Scientist: The target is an HNH endonuclease signature motif containing protein from Microbacterium, possibly just one domain of it: MLSPRNRGDSSATRRASMSSAIPAKVRRAVAERSGGQCERCFSAGPLELHHRKFRSRGGKHTVENLVALCGWGNHTGCHGKAHTDGDGGWSVHSWDNPRHIPVRDDAGRLWWLLPNATRQEVTEPPF

The starting nanobody, numbered sequentially along its chain, is: QVQLQESGGGLVQPGGSLRLSCAASGTDVGRSFIGWYRQAPGKERELVASILFNGSIIYAESVEGRFTISRDNVKNTLYLQMNSLKPEDTAMYYCRDIFGDSWGQGTQVTVSS

Computed backbone of the complex, before any changes:
């Protein structure tokens, strides 16, 4: 019997049903960075965490690899787009480091996803 | 259509230097995210150096201080100056337009005594 004092801790079950094995600290940090919005299209609907470098390609549970995207699984919304066409940094190859590949949002802005769980806009040099 | 053509590879002794060039068309190197990758026999491709359109540069730790990425926006050409070459730098070197996921055919660099 697991302790009854853990029956109220449904957060582990929610994390397992949403995206198992992602540490809670990392989930909270990505949620905070996103502000409750899809990081690509800014929809306030339900979000899933997406590994830009897929776990099958060696992707890690890090804030620079994970993004909050709208849609369900690999098939709908921006999450589905990331699996179908990962252009703009929403999917990266096994040889890429997500820290070194910015993401392009639907407004055309590029963002570095930083290890401190913030994002920094890539701007053009002054000319 | 983006086309990338590398040149400047060859056989060189340890401690030597080479300069790789990547002539680009269909994209503007001054407004692109573009870089050099390499693949040694039996290994996966890895980033060597890249430059963003804003001038920010990333180097692999193994080449920092020895290699220099640069570009010439007039000639639309990316360069990799490779100094103090080591046998472990032996690889096929590729130019890549990173967001378009376009690759050149590669140029072989071989460092051996």

Colleague: All structures and binding outcomes here come from computation rather than measurement.

Scientist: What does F33A in the binder's CDR1 do?

Colleague: It is expected to reduce affinity sharply. F33 rests against target I101 and P102, and the alanine design has no reliable pose. A methyl group probably cannot cover that nonpolar surface.

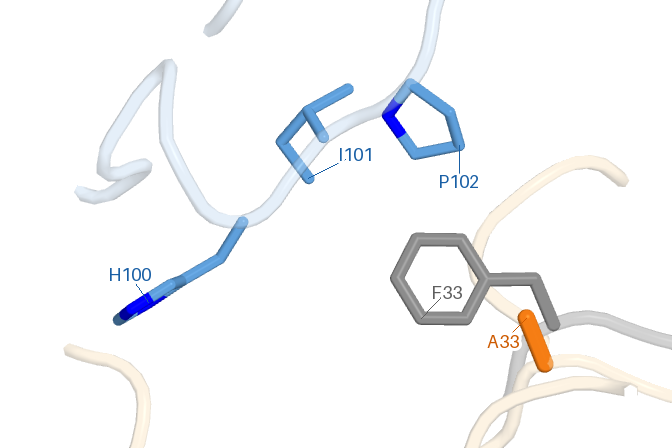
F33A near target H100, I101 and P102, with the old side chain gray, the new one orange and target residues blue. Only one of the repeated predictions is pictured each time, with dashes for its possible hydrogen bonds; a bond that most other predictions lack is treated as absent in the text.

Scientist: And L52F, in CDR2?

Colleague: Predicted binding is weaker. L52 nestles against target W112 and V122. Phenylalanine leaves the placement uncertain, perhaps because its rigid ring is too bulky there.

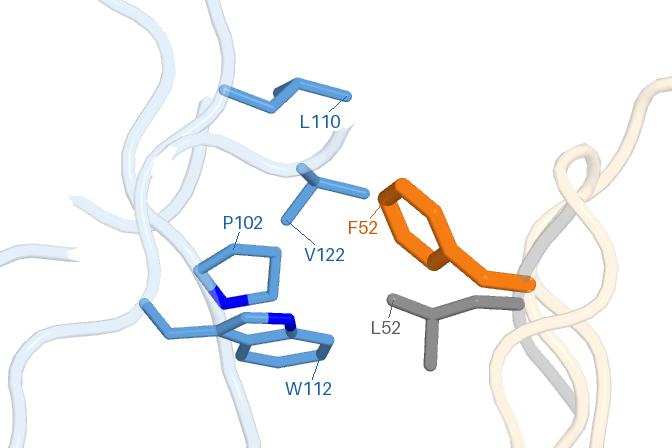
L52F beside target W112 and V122.

Scientist: How does D101M in CDR3 fare?

Colleague: The calculation disfavors it. Binder D101 hydrogen-bonds to target H93, and methionine is a poor substitute for a carboxylate in that role. No dependable complex emerges.

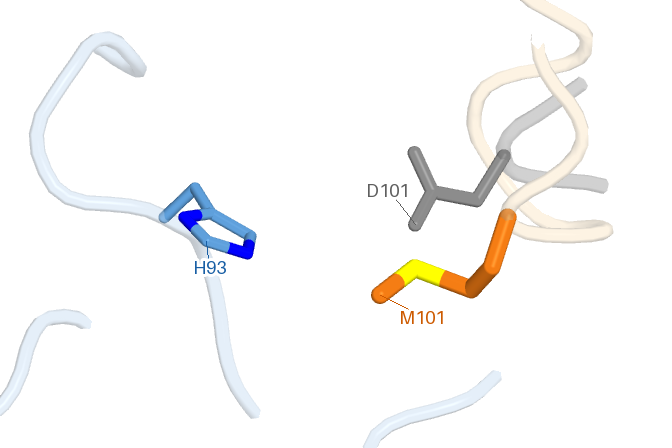
D101M beside target H93.

Scientist: What about L52G?

Colleague: It is predicted to weaken binding, and the pose is unresolved. Glycine has no side chain to meet target W112 and V122, so this spot seems to need filling, though not with just any large group.

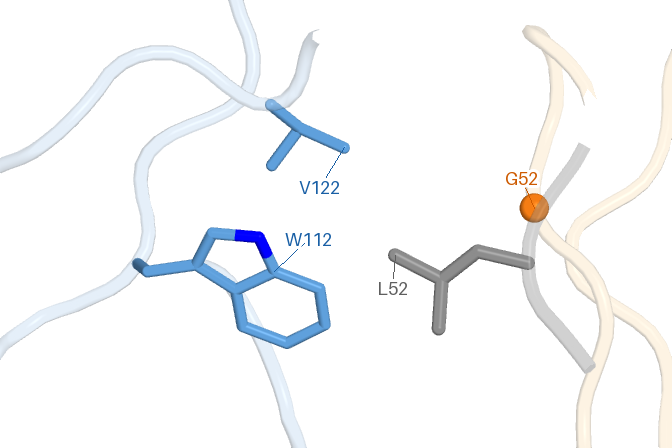
L52G with target W112 and V122.

Scientist: What happens with F99H in CDR3?

Colleague: Predicted binding is reduced. F99 lies against target G88, P102 and L110. Histidine keeps a ring, but a smaller, more polar one that probably suits this surface less well. Its position cannot be trusted.

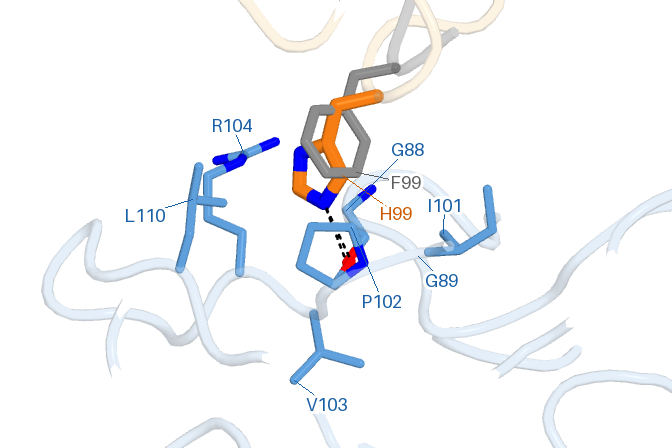
F99H among target G88, P102 and L110.

Scientist: And F99R?

Colleague: Predicted binding is much weaker, with no convincing arrangement of the chains. Arginine brings charge to the same largely nonpolar patch, so both substitutions suggest a preference for a hydrophobic side chain.

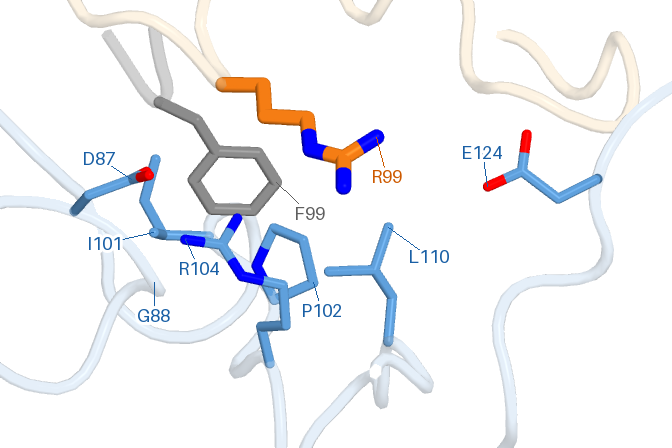
F99R near target G88, P102, R104 and L110.

Scientist: How about F33R?

Colleague: It is strongly disfavored by the calculation, which finds no settled pose. Arginine is large, but its flexible, charged chain probably cannot replace a ring against target I101 and P102.

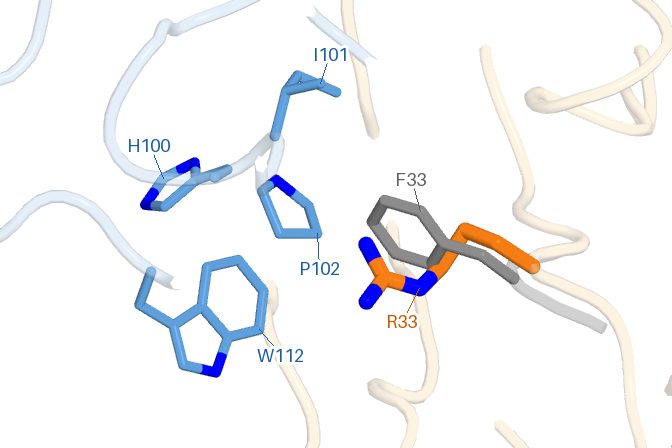
F33R laid onto the earlier design's pose, near target I101 and P102.

Scientist: What does I98H in CDR3 do?

Colleague: It is expected to reduce affinity greatly. I98 only grazes target I101, and the histidine design cannot be placed with confidence. So light a contact does not explain the loss; isoleucine may help shape the loop.

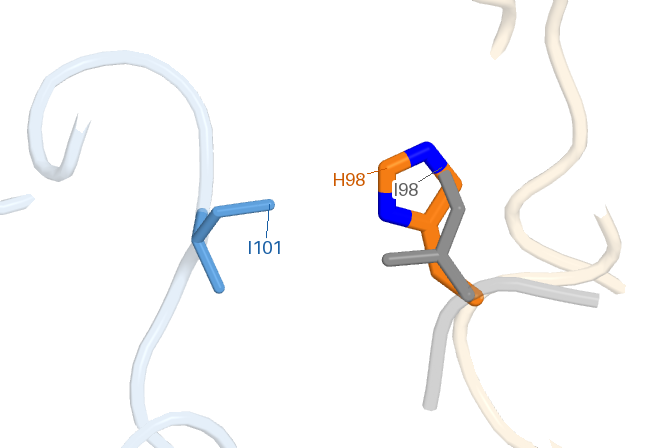
I98H beside target I101.

Scientist: And R96N, at the base of CDR3?

Colleague: Predicted binding is much reduced. Binder R96 forms a salt bridge with target D96. Asparagine is shorter and neutral, so it cannot supply that charge pairing, and the pose becomes doubtful.

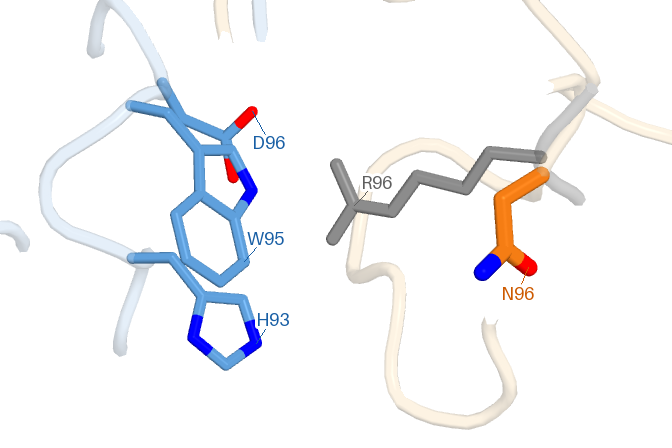
R96N laid onto the earlier design's pose, near target H93, W95 and D96.

Scientist: What about G100K in CDR3?

Colleague: Predicted binding is improved, so this design replaces the start as the current lead. Neither glycine nor lysine touches the target consistently. Meanwhile, binder F53 loses contact with target V122 and E124, and binder F99 with target P102. The contacts do not account for the gain.

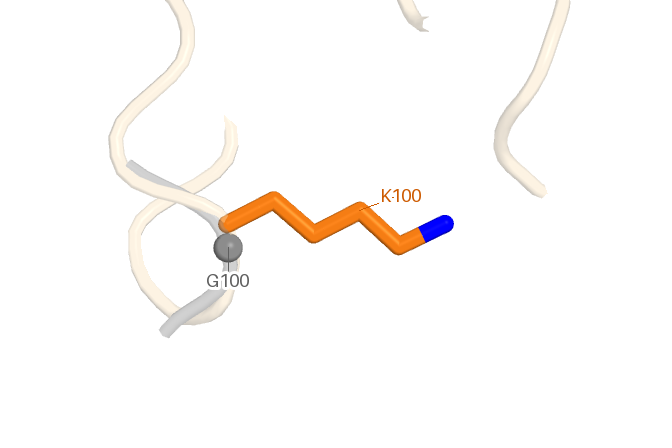
G100K, with no target residue close enough to be drawn.

Scientist: How does adding F33Y compare?

Colleague: It is expected to enhance affinity, making G100K+F33Y the current lead. Tyrosine keeps phenylalanine's contact with target P102, reaches target W112 and hydrogen-bonds to the backbone of target H100. An aromatic ring with a polar tip seems to suit this spot.

Elsewhere, binder R31 meets target F127, and binder F53 regains target V122 and E124. Binder N54 loses its hydrogen bond to the target T123 backbone, and binder I58 slips off target W112.

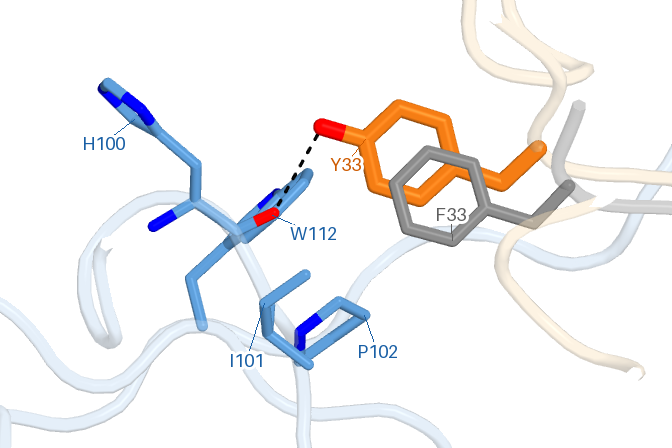
F33Y with target H100, P102 and W112.

Scientist: And Y33K on that design?

Colleague: Predicted binding is far weaker, with no trustworthy pose. Lysine can donate hydrogen bonds but has no ring to set against target P102 and W112. Alongside alanine and arginine, it points to a need for an aromatic residue.

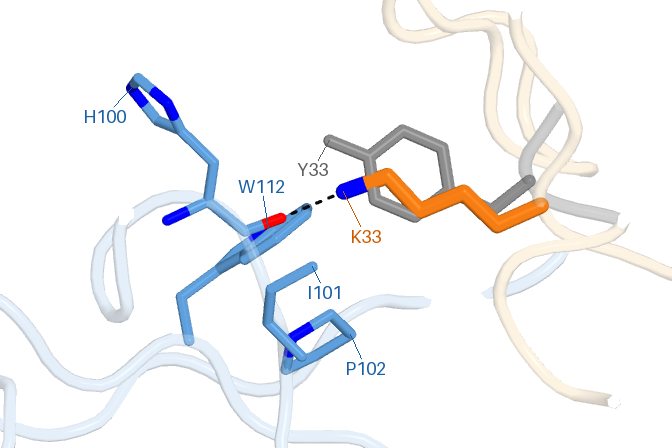
Y33K near target H100, P102 and W112.

Scientist: What does N54Y in CDR2 do?

Colleague: The calculation strongly disfavors it. In the current lead, N54 just brushes target V122 and T123. Tyrosine lies along target T123, E124 and P125, hydrogen-bonding to the T123 side chain and the backbones of T123 and E124. Binder F99 also regains target P102.

However, binder Y33 loses target P102, binder F53 loses target L110, and binder Y37 loses its hydrogen bond to target D96. Accommodating the ring may pull other parts of the interface out of place.

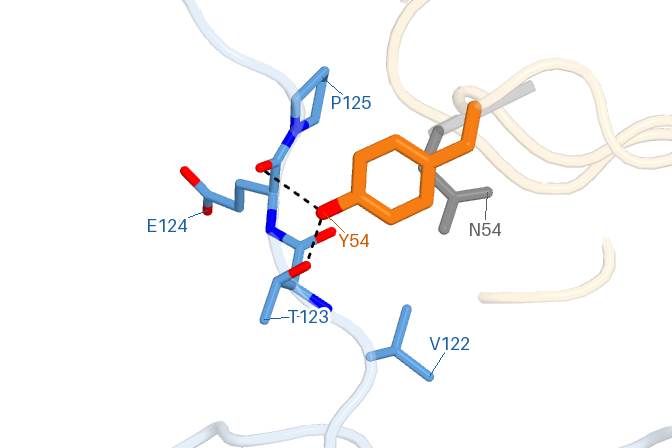
N54Y along target T123, E124 and P125.

Scientist: How does L52I fare?

Colleague: It is predicted to strengthen binding, so G100K+F33Y+L52I becomes the current lead. Isoleucine touches target W112 and V122 just as leucine does. Its branching near the backbone may fit better, at a size between glycine and phenylalanine.

Binder L47 also gains contact with target H100, and binder N54 recovers its bond to the target T123 backbone. Binder R31 and F53 lose contact with target F127 and P125, respectively.

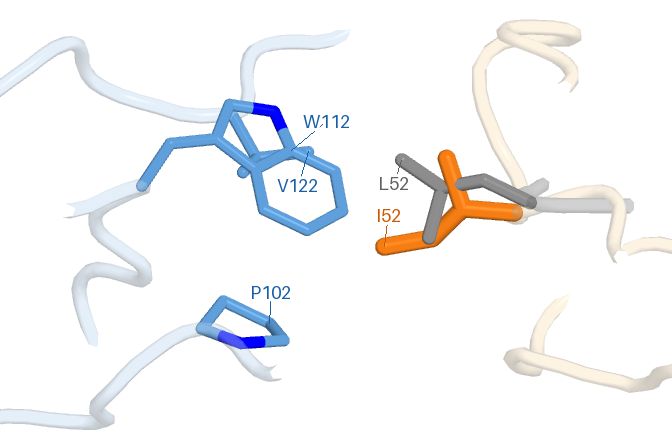
L52I beside target P102, W112 and V122.

Scientist: What about D28T in CDR1?

Colleague: Predicted binding is essentially unchanged, and the current lead keeps D28. Neither residue makes lasting contact with the target, which may be why removing the charge matters little.

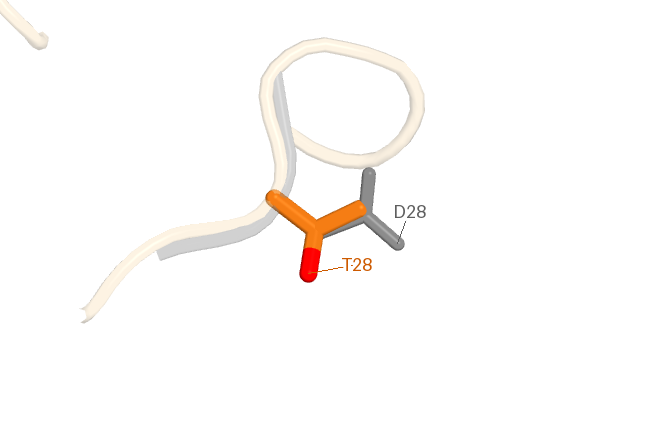
D28T, with no target residue near enough to be drawn.

Scientist: And R96G?

Colleague: It is predicted to weaken binding severely, leaving the pose in doubt. Like asparagine, glycine cannot form the salt bridge to target D96, which supports that pairing as an anchor.

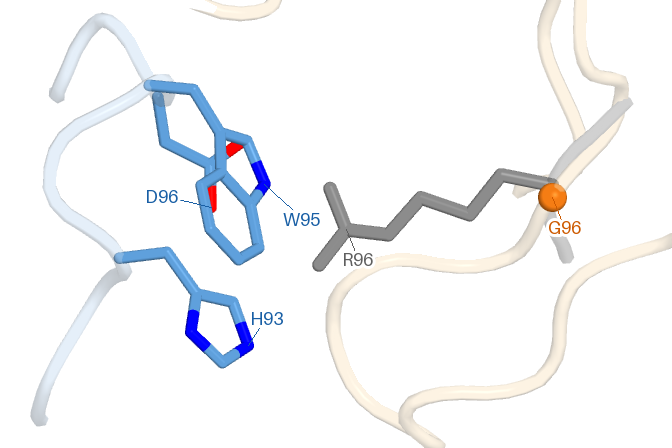
R96G laid onto the earlier design's pose, near target H93, W95 and D96.

Scientist: What happens with F53R in CDR2?

Colleague: Predicted binding is reduced. F53 sits against target L110, V122 and E124. Arginine still touches L110 and E124, reaches P125, forms a salt bridge with E124 and hydrogen-bonds to the V122 backbone. Those polar gains apparently do not make up for losing the ring's nonpolar fit against V122.

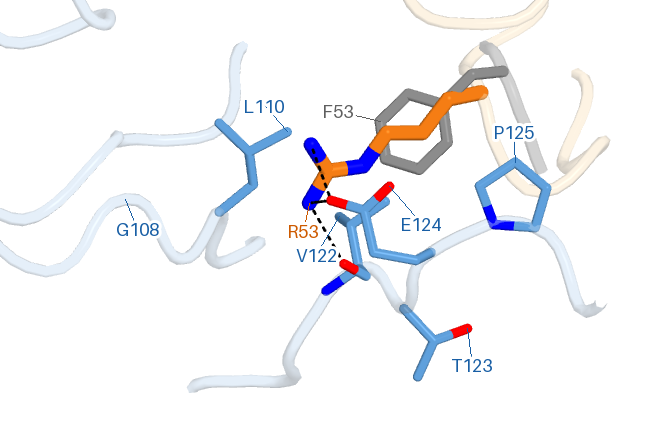
F53R with target L110, V122, E124 and P125.

Scientist: And F53W?

Colleague: It is expected to reduce affinity substantially. Tryptophan keeps phenylalanine's contacts, adds target P125 and hydrogen-bonds to the target T123 backbone, while binder N54 loses its own bond to that backbone. The larger ring may crowd its neighbor, though the size of the loss is hard to explain from contacts alone.

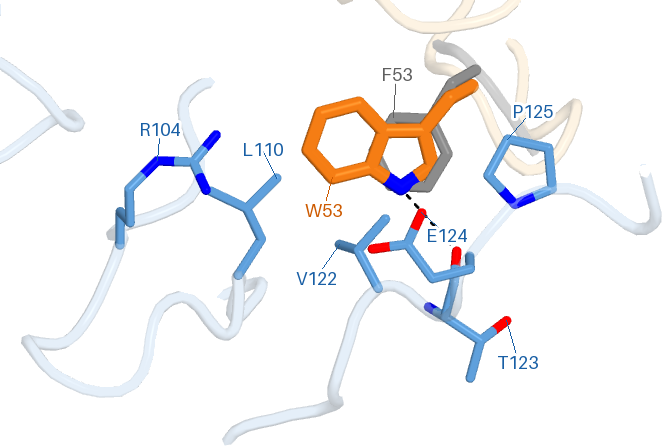
F53W with target L110, V122, T123, E124 and P125.

Scientist: Which design is best overall?

Colleague: G100K+F33Y+L52I, with a confidently modelled interface and much stronger predicted binding than the start. Its sequence is: QVQLQESGGGLVQPGGSLRLSCAASGTDVGRSYIGWYRQAPGKERELVASIIFNGSIIYAESVEGRFTISRDNVKNTLYLQMNSLKPEDTAMYYCRDIFKDSWGQGTQVTVSS

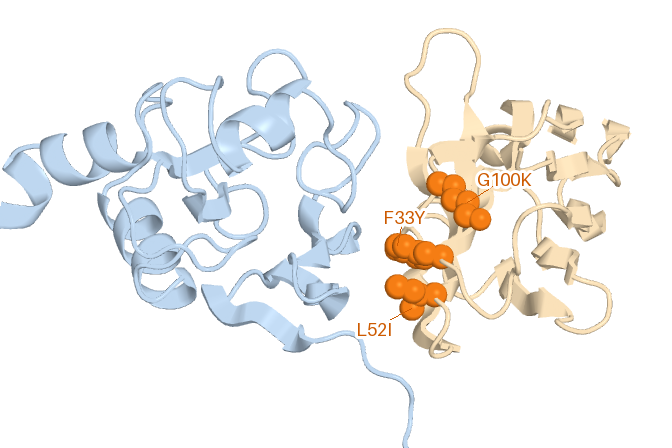
The final complex, with the target pale blue, the binder pale orange and the side chains that differ from the start as orange spheres.

Scientist: What does this target want from a binder?

Colleague: The predictions favor closely fitted hydrophobic side chains over target P102, L110, W112 and V122. On the binder, that means an aromatic at 33, preferably tyrosine to bond with the target H100 backbone, a medium aliphatic at 52, preferably isoleucine, and phenylalanine at 53 and 99.

They also favor polar anchors: binder R96 with target D96, binder D101 with target H93, and the compact binder N54 with the target T123 backbone. Binder I98 and K100 are preferred for reasons the contacts leave open.

The framework contributes too, although it is not varied here. Binder Y37, E44, R45 and W103 surround target W95, with Y37 and E44 hydrogen-bonding to target D96 and S94, respectively. Binder L47, along with I58 in CDR2, covers target H100.

The calculations argue against stripping away side chains at binder 33, 52 or 96, putting positive charge at 33, 53 or 99, and adding bulk at 52, 53 or 54. Extra local contacts do not by themselves mean stronger predicted binding.